Mutating a minibinder against phosphopantetheine adenylyltransferase

The target is phosphopantetheine adenylyltransferase from Planctomycetota.

Target sequence: MTLNSSHTDAGGLSHSIAVYTGSFDPVTLGHLHIIERASKLFDTLVVGIGINADKKSLFNPEERIELVQTISNHLPNVRVQTFDGLAVDFVRSLGAGVMVRGIRPLTDIAGEFTMMMANRQLDADIETVFLMADERFAHVSSSLLKQIAALSENDDHLAKFVPRPIIPSLRAKLAAPSV

Starting binder sequence: SITRAEAIQFLRNRAEALMRGDNGQDDEAFVNVLMFFGLDEDTAEQFVIDYKKHPELLLRVAEQLEAQQ

A model of the two together, with the target as the first chain:
Amino acid sequence: MTLNSSHTDAGGLSHSIAVYTGSFDPVTLGHLHIIERASKLFDTLVVGIGINADKKSLFNPEERIELVQTISNHLPNVRVQTFDGLAVDFVRSLGAGVMVRGIRPLTDIAGEFTMMMANRQLDADIETVFLMADERFAHVSSSLLKQIAALSENDDHLAKFVPRPIIPSLRAKLAAPSV
Amino acid sequence: SITRAEAIQFLRNRAEALMRGDNGQDDEAFVNVLMFFGLDEDTAEQFVIDYKKHPELLLRVAEQLEAQQ
Repeated sequence: MTLNSSHTDAGGLSHSIAVYTGSFDPVTLGHLHIIERASKLFDTLVVGIGINADKKSLFNPEERIELVQTISNHLPNVRVQTFDGLAVDFVRSLGAGVMVRGIRPLTDIAGEFTMMMANRQLDADIETVFLMADERFAHVSSSLLKQIAALSENDDHLAKFVPRPIIPSLRAKLAAPSV
Repeated sequence: SITRAEAIQFLRNRAEALMRGDNGQDDEAFVNVLMFFGLDEDTAEQFVIDYKKHPELLLRVAEQLEAQQ
């Protein structure tokens, strides 16, 4: 007896492969929370580290790969790689049919929805899955991490927002002023 | 901090500049304005890249946001 194993993917994209893109500069507990949740929904999750040459980064791309790999290595279906250019092109290059995005609670939902619906025109064959950020992490940003690191040498204050393994690297980057 | 009207005007001005081929503007300010509307930082950074490639989309977004005031 032959089981029917063929799946018809419109456009040749697999909806069992999802892509979560970001700068991850550095990866935070908010990112990790989404990575963990998305990894349970799809057969493969690719964490795509976007390179934007027009923006200064705190960590170079190789450092960002290592940080994300370190904090996600307990998740066997998570892969990490860099990309440049449009995220939709990256998603297509992987044969993936799903893009994961985080959304923040208690925001201008109409404005956020307007932008996301307009940008879906670029992603016509790619489904977007939104995962609502945990409120503990909803406002984490690189500027908040810089502020906390500048005001406190107590790692417990950073550990509310970033995985502990990355804190030494984060403090080293933030303590290295230009001369 | 900016108002919603100032944020919408920023997006309109940026779209018009991009349509003229002016790509030299500060992306950090652009990301912060997109985050004002609720996007997380990663989504905002990706949308900056998208809007640089498709500035007509950004203009449409600004017009739609303004219509919701």

Every structure and binding effect described here is a computed prediction, not a measurement.

Q: The starting binder is the first template, meaning the best design so far. Its F37, in helix 2, rests against target M115 and forms a backbone hydrogen bond with target E112. What does F37W do?

A: The mutation is predicted to be harmful, and the template stays. The model cannot place this mutant reliably on the target. The larger tryptophan ring may not fit, but there are no dependable contacts to confirm that.

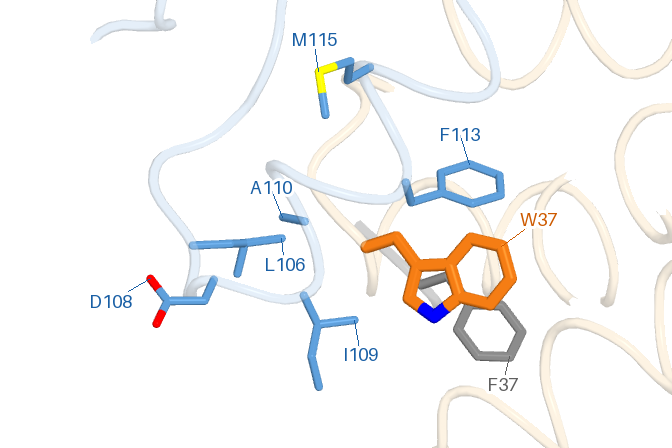
F37W near target A110, F113 and M115, with the old side chain in gray, the new one in orange and target residues in blue. Dashes in these pictures mark polar contacts in a single prediction; the text follows the consensus of the predictions, so the two can differ.

Q: Binder V61, in helix 4, also leans on target M115. How does V61F fare?

A: It is less likely to bind, by the model, and is dropped. The ring reaches target T114 and A118 as well as M115, but binder F37 and L39 lose touch with target E112. The added bulk probably shifts the binder, so a local gain has a cost elsewhere.

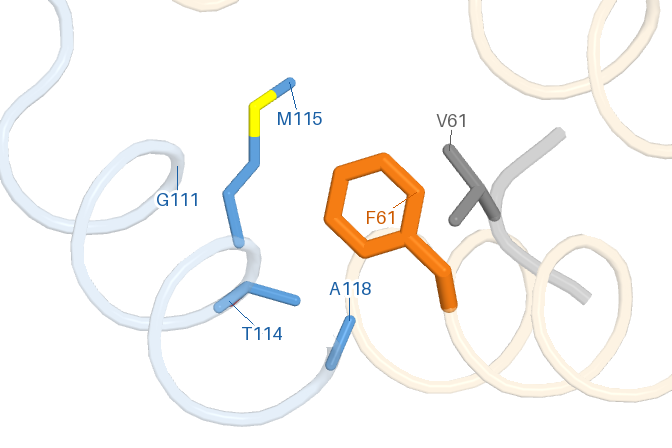
V61F with target T114, M115 and A118.

Q: Binder T43, in helix 3, only grazes target R101 and G102. What follows from T43N?

A: This mutation is predicted to be helpful, and the mutant becomes the template. N43 hydrogen-bonds to target R101 and the backbone of G102, although binder R4 loses its salt bridge to target D108. The amide likely reaches polar partners that the shorter threonine cannot.

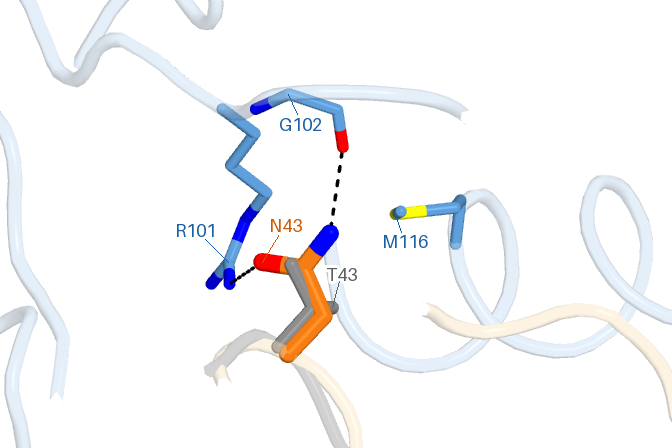
T43N with target R101, G102 and M116.

Q: In helix 2, binder L34 makes marginal contact with target M115. What happens with L34M?

A: The change is predicted to be harmful, so L34 stays. Methionine does settle against target M115, but binder F37 loses both its contact there and its backbone bond to target E112. The longer side chain may displace its neighbour.

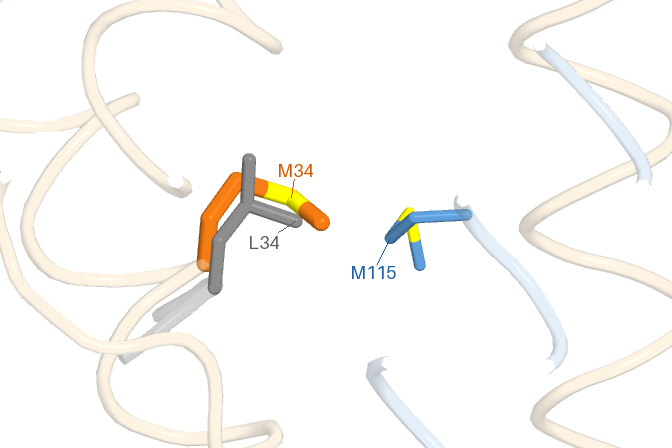
L34M with target M115.

Q: Binder F47, in helix 3, lies against target R101, M115, M116 and N119. What is the effect of F47P?

A: The mutant is far less likely to bind, by the model, and is discarded. No trustworthy arrangement of the complex emerges. Proline removes the ring and lacks the backbone NH that a helix needs, so it probably distorts helix 3.

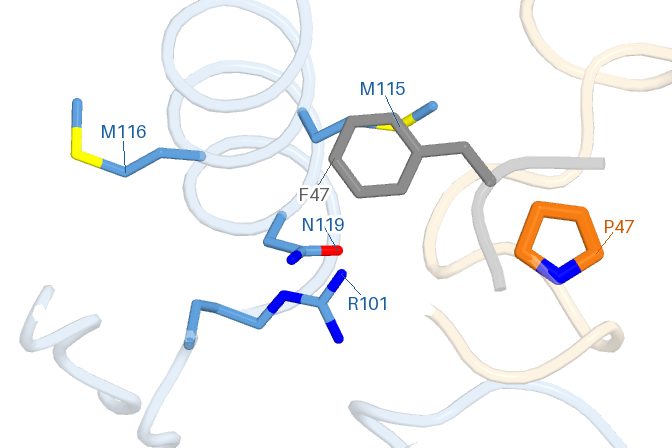
F47P with target R101, M115, M116 and N119.

Q: Starting from the same F47 and its contacts, what about F47I?

A: Isoleucine is predicted to be harmful and is not kept. It still touches target M115 and M116, but no longer R101 or N119. A short, branched side chain apparently spans this partly polar patch less well than a ring.

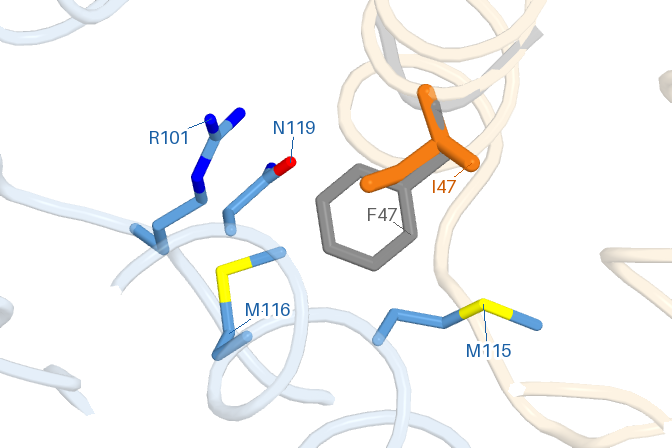
F47I with target R101, M115, M116 and N119.

Q: And how does F47H compare with that phenylalanine?

A: By the model, this mutant is more likely to bind, and it is the new template. H47 keeps contact with target M115 and N119 and hydrogen-bonds to R101. Binder N43 gives up its own bond to target R101, while binder D40 gains a backbone bond to target E112. A ring with polar atoms plausibly suits this mixed surface.

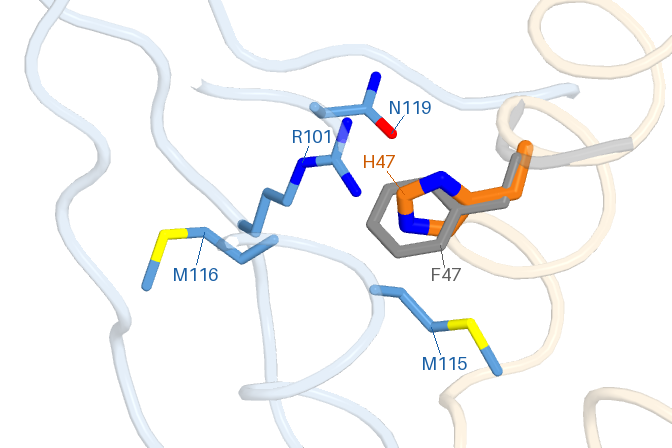
F47H with target R101, M115, M116 and N119.

Q: Binder E28, in helix 2, brushes target K55, and binder L57, in helix 4, sits against target Q121 and L122. What do E28R and L57E do together?

A: The pair is predicted to be very harmful, and neither is kept. The model finds no convincing placement. Arginine could repel target K55, and glutamate could spoil the hydrophobic contact with target L122, but their effects cannot be separated.

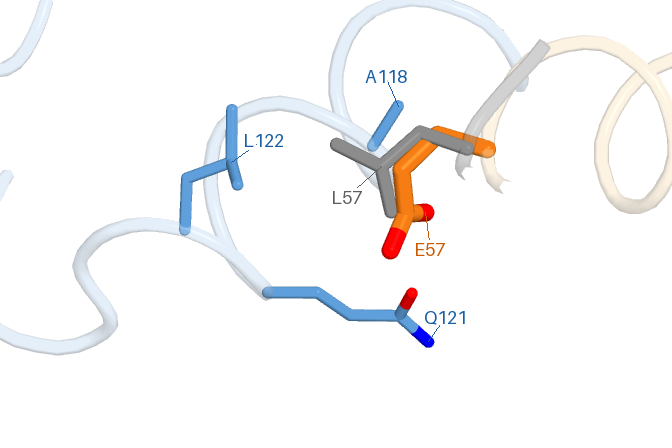
L57E with target A118, Q121 and L122.

Q: Binder L39, in the loop before helix 3, touches target G111, E112 and M115. How does L39P turn out?

A: Binding is less likely, by the model, and leucine stays. Proline keeps target E112 and M115 but loses G111. Binder D40 also loses its backbone bond to target E112, and binder E41 its bond to target S143. The rigid ring probably reshapes the loop.

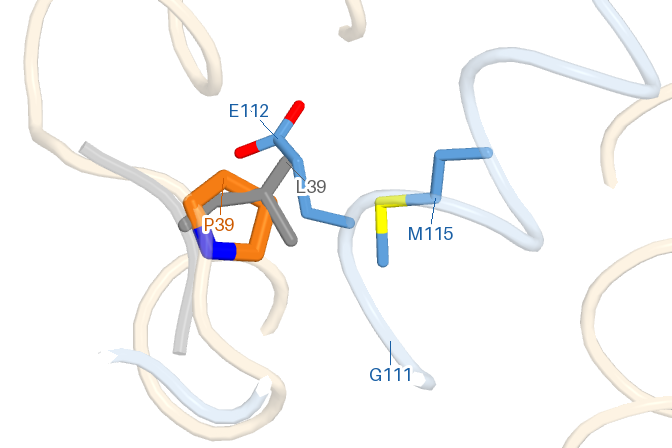
L39P with target G111, E112 and M115.

Q: Binder M19, in helix 1, has no lasting contact with the target, while I49, in helix 3, meets target N52 and G85. What comes of M19L with I49V?

A: Together they are predicted to be helpful, and both enter the template. L19 makes no lasting contact either, and V49 touches the same residues as isoleucine. The contacts do not explain the gain, and neither mutation can be credited alone.

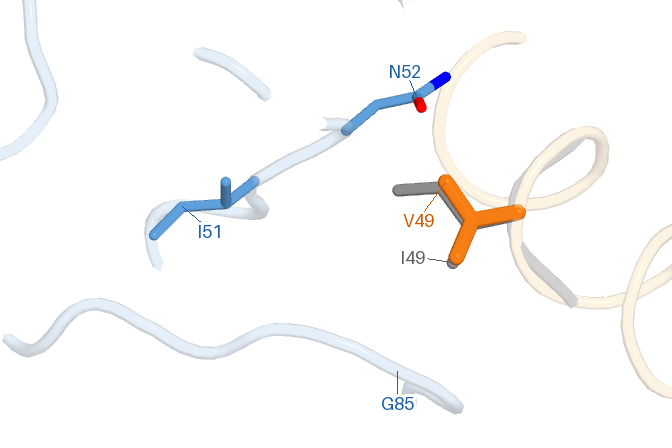
I49V with target I51, N52 and G85.

Q: Binder V49 now rests on target N52 and G85. What does V49Q do?

A: Glutamine is predicted to be very harmful, so V49 remains. The mutant has no reliable position on the target. Since isoleucine and valine both fit, this spot may need a compact nonpolar side chain.

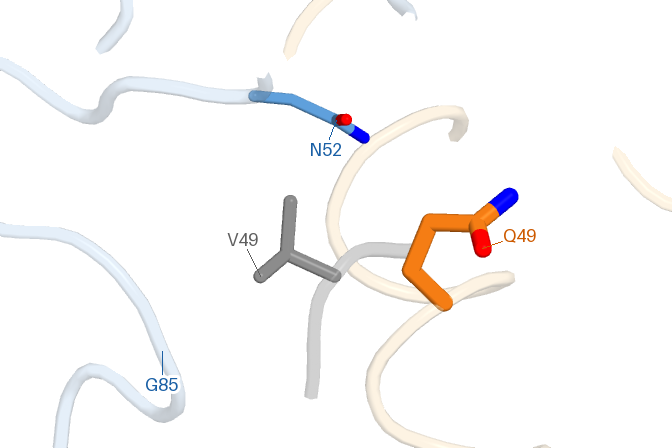
V49Q with target N52 and G85.

Q: Binder D50, in helix 3, touches target L86 and hydrogen-bonds to N119 and the backbone of A87. What is the result of D50M?

A: The model makes this mutant much less likely to bind, and it is set aside. Methionine contacts target L86, A118, N119 and L122 but forms neither hydrogen bond, and binder L39 loses target G111 and E112. Broader hydrophobic contact apparently cannot replace the polar anchor.

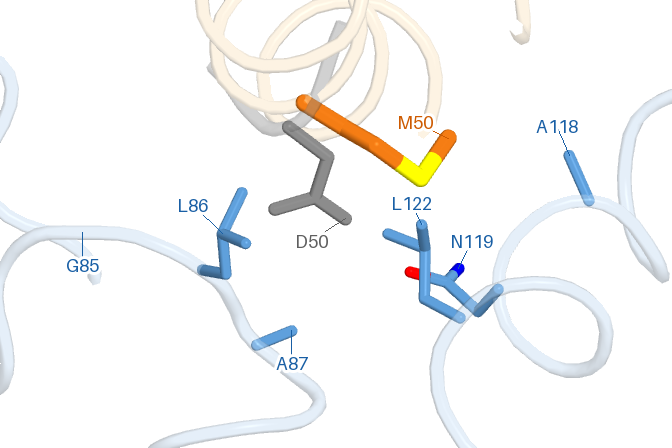
D50M with target L86, A87, A118, N119 and L122.

Q: Binder N13, in helix 1, makes no persistent contact with the target. What about N13D?

A: It is predicted to be harmless but no improvement, so the template is unchanged. D13 also stays clear of the target, which probably explains why the added charge matters little.

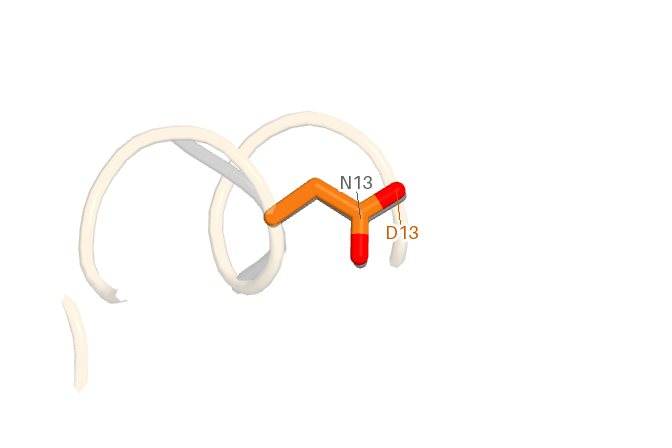
N13D, with no target residue close enough to be drawn.

Q: In helix 3, binder H47 hydrogen-bonds to target R101, and both H47 and Y51 touch target M115. How do H47Y and Y51F fare together?

A: The mutant is about as likely to bind as the template, by the model, and is not adopted. Y47 lies against target R101, M115 and N119 without the hydrogen bond, and F51 keeps M115. That bond may therefore be dispensable, though the two mutations could offset each other.

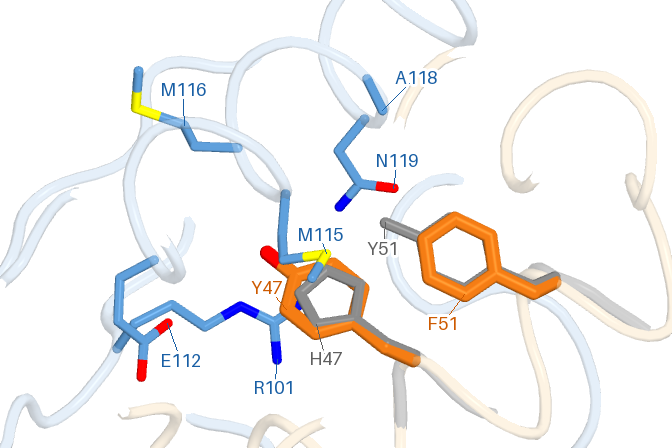
H47Y and Y51F with target R101, M115 and N119.

Q: Binder E45, in helix 3, hydrogen-bonds to target S23 and forms a salt bridge with K55. What happens when E45W joins Y51F, at the binder tyrosine touching target M115?

A: This combination is predicted to be harmful and is dropped. W45 leans on target K55 with neither polar interaction, while F51 still touches target M115. Losing the glutamate is a plausible cause, but this mutant does not isolate it.

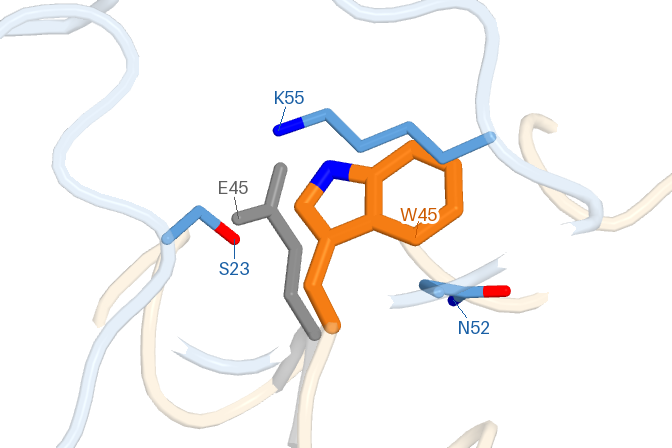
E45W with target S23, N52 and K55.

Q: What if E45W, replacing the partner of target S23 and K55, is paired with L39P, at the loop leucine beside target G111, E112 and M115?

A: By the model, the mutant is less likely to bind, and the template stands. W45 touches target N52 and K55 without the polar bonds, and binder D40 again loses its backbone bond to target E112. L39P is already unfavorable alone, so the tryptophan's share is unclear.

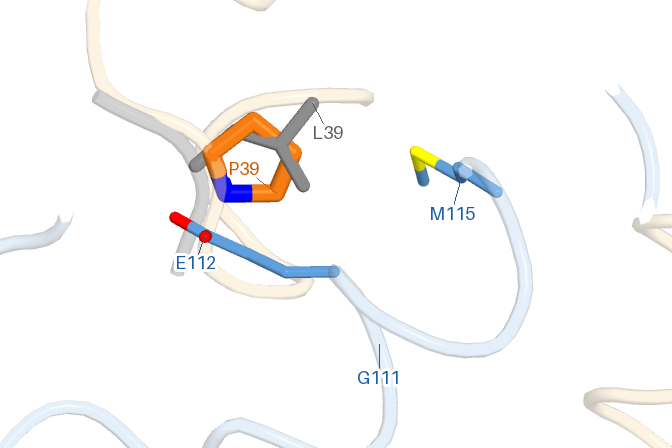
L39P with target G111, E112 and M115.

Q: Binder E45 bonds to target S23 and K55, and binder D50 to target A87 and N119. What do E45W and D50M do together?

A: They are predicted to be harmful, and neither is carried forward. W45 rests on target K55, and M50 on target L86, A118, N119 and L122, with the polar bonds of both acids gone. The setback is smaller than for D50M alone on the same template, which the contacts do not clearly explain.

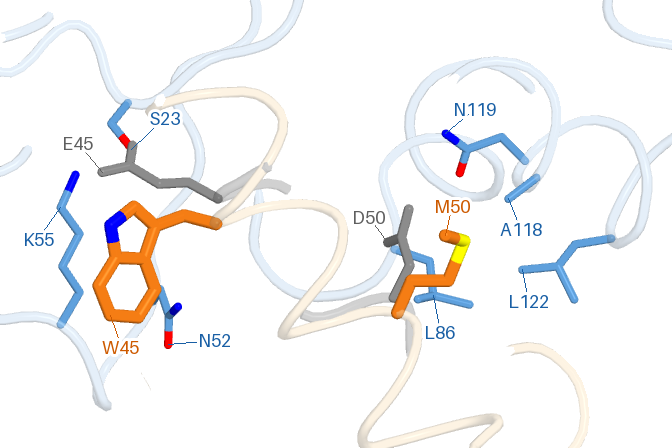
E45W and D50M with target S23, K55, L86, N119 and L122.

Q: Binder V48, in helix 3, only skims target N52. What is the effect of V48N?

A: It is predicted to be very harmful, and valine is retained. N48 hardly touches the target either, but binder D50 loses its bond to the backbone of target A87, and binder L57 loses target Q121. Valine may support the binder's own fold, which a polar side chain could unsettle.

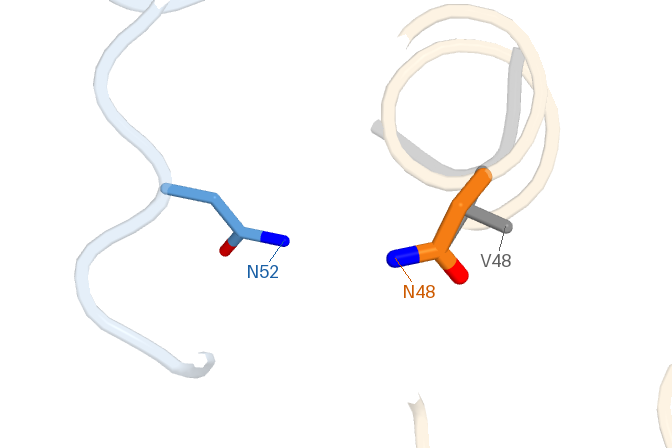
V48N with target N52.

The best design carries M19L, T43N, F47H and I49V. By the model, it is far more likely to bind than the starting binder, and its interface is predicted with confidence.

Final binder sequence: SITRAEAIQFLRNRAEALLRGDNGQDDEAFVNVLMFFGLDEDNAEQHVVDYKKHPELLLRVAEQLEAQQ

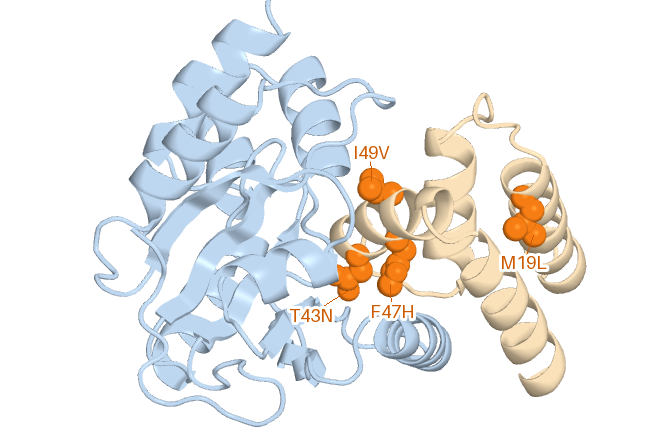
The final complex, with the target in pale blue, the binder in pale orange and the side chains that differ from the start as orange spheres.

The predictions favor an interface carried by binder helix 3, with polar side chains facing polar partners. Asparagine at 43 bonds to target E112 and the backbone of G102 in the final design. Aspartate at 50 holds target A87 and N119. Glutamate at 45 pairs with target S23 and K55, though it is only ever replaced alongside another mutation. Position 47 suits a ring with some polarity, histidine or possibly tyrosine, beside target R101 and M115. Binder D42 and Q46 add hydrogen bonds to target H31 and G85, respectively, but are untested.

Around these, the predictions favor modest nonpolar side chains: binder L34, L39 and V61 against target M115, valine at 49 against target N52 and G85, and valine at 48. They argue against enlarging positions 34, 37 and 61, putting proline at 39 or 47, placing polar amides at 48 or 49, combining E28R with L57E, and trading the hydrogen bonds of D50 for hydrophobic contact.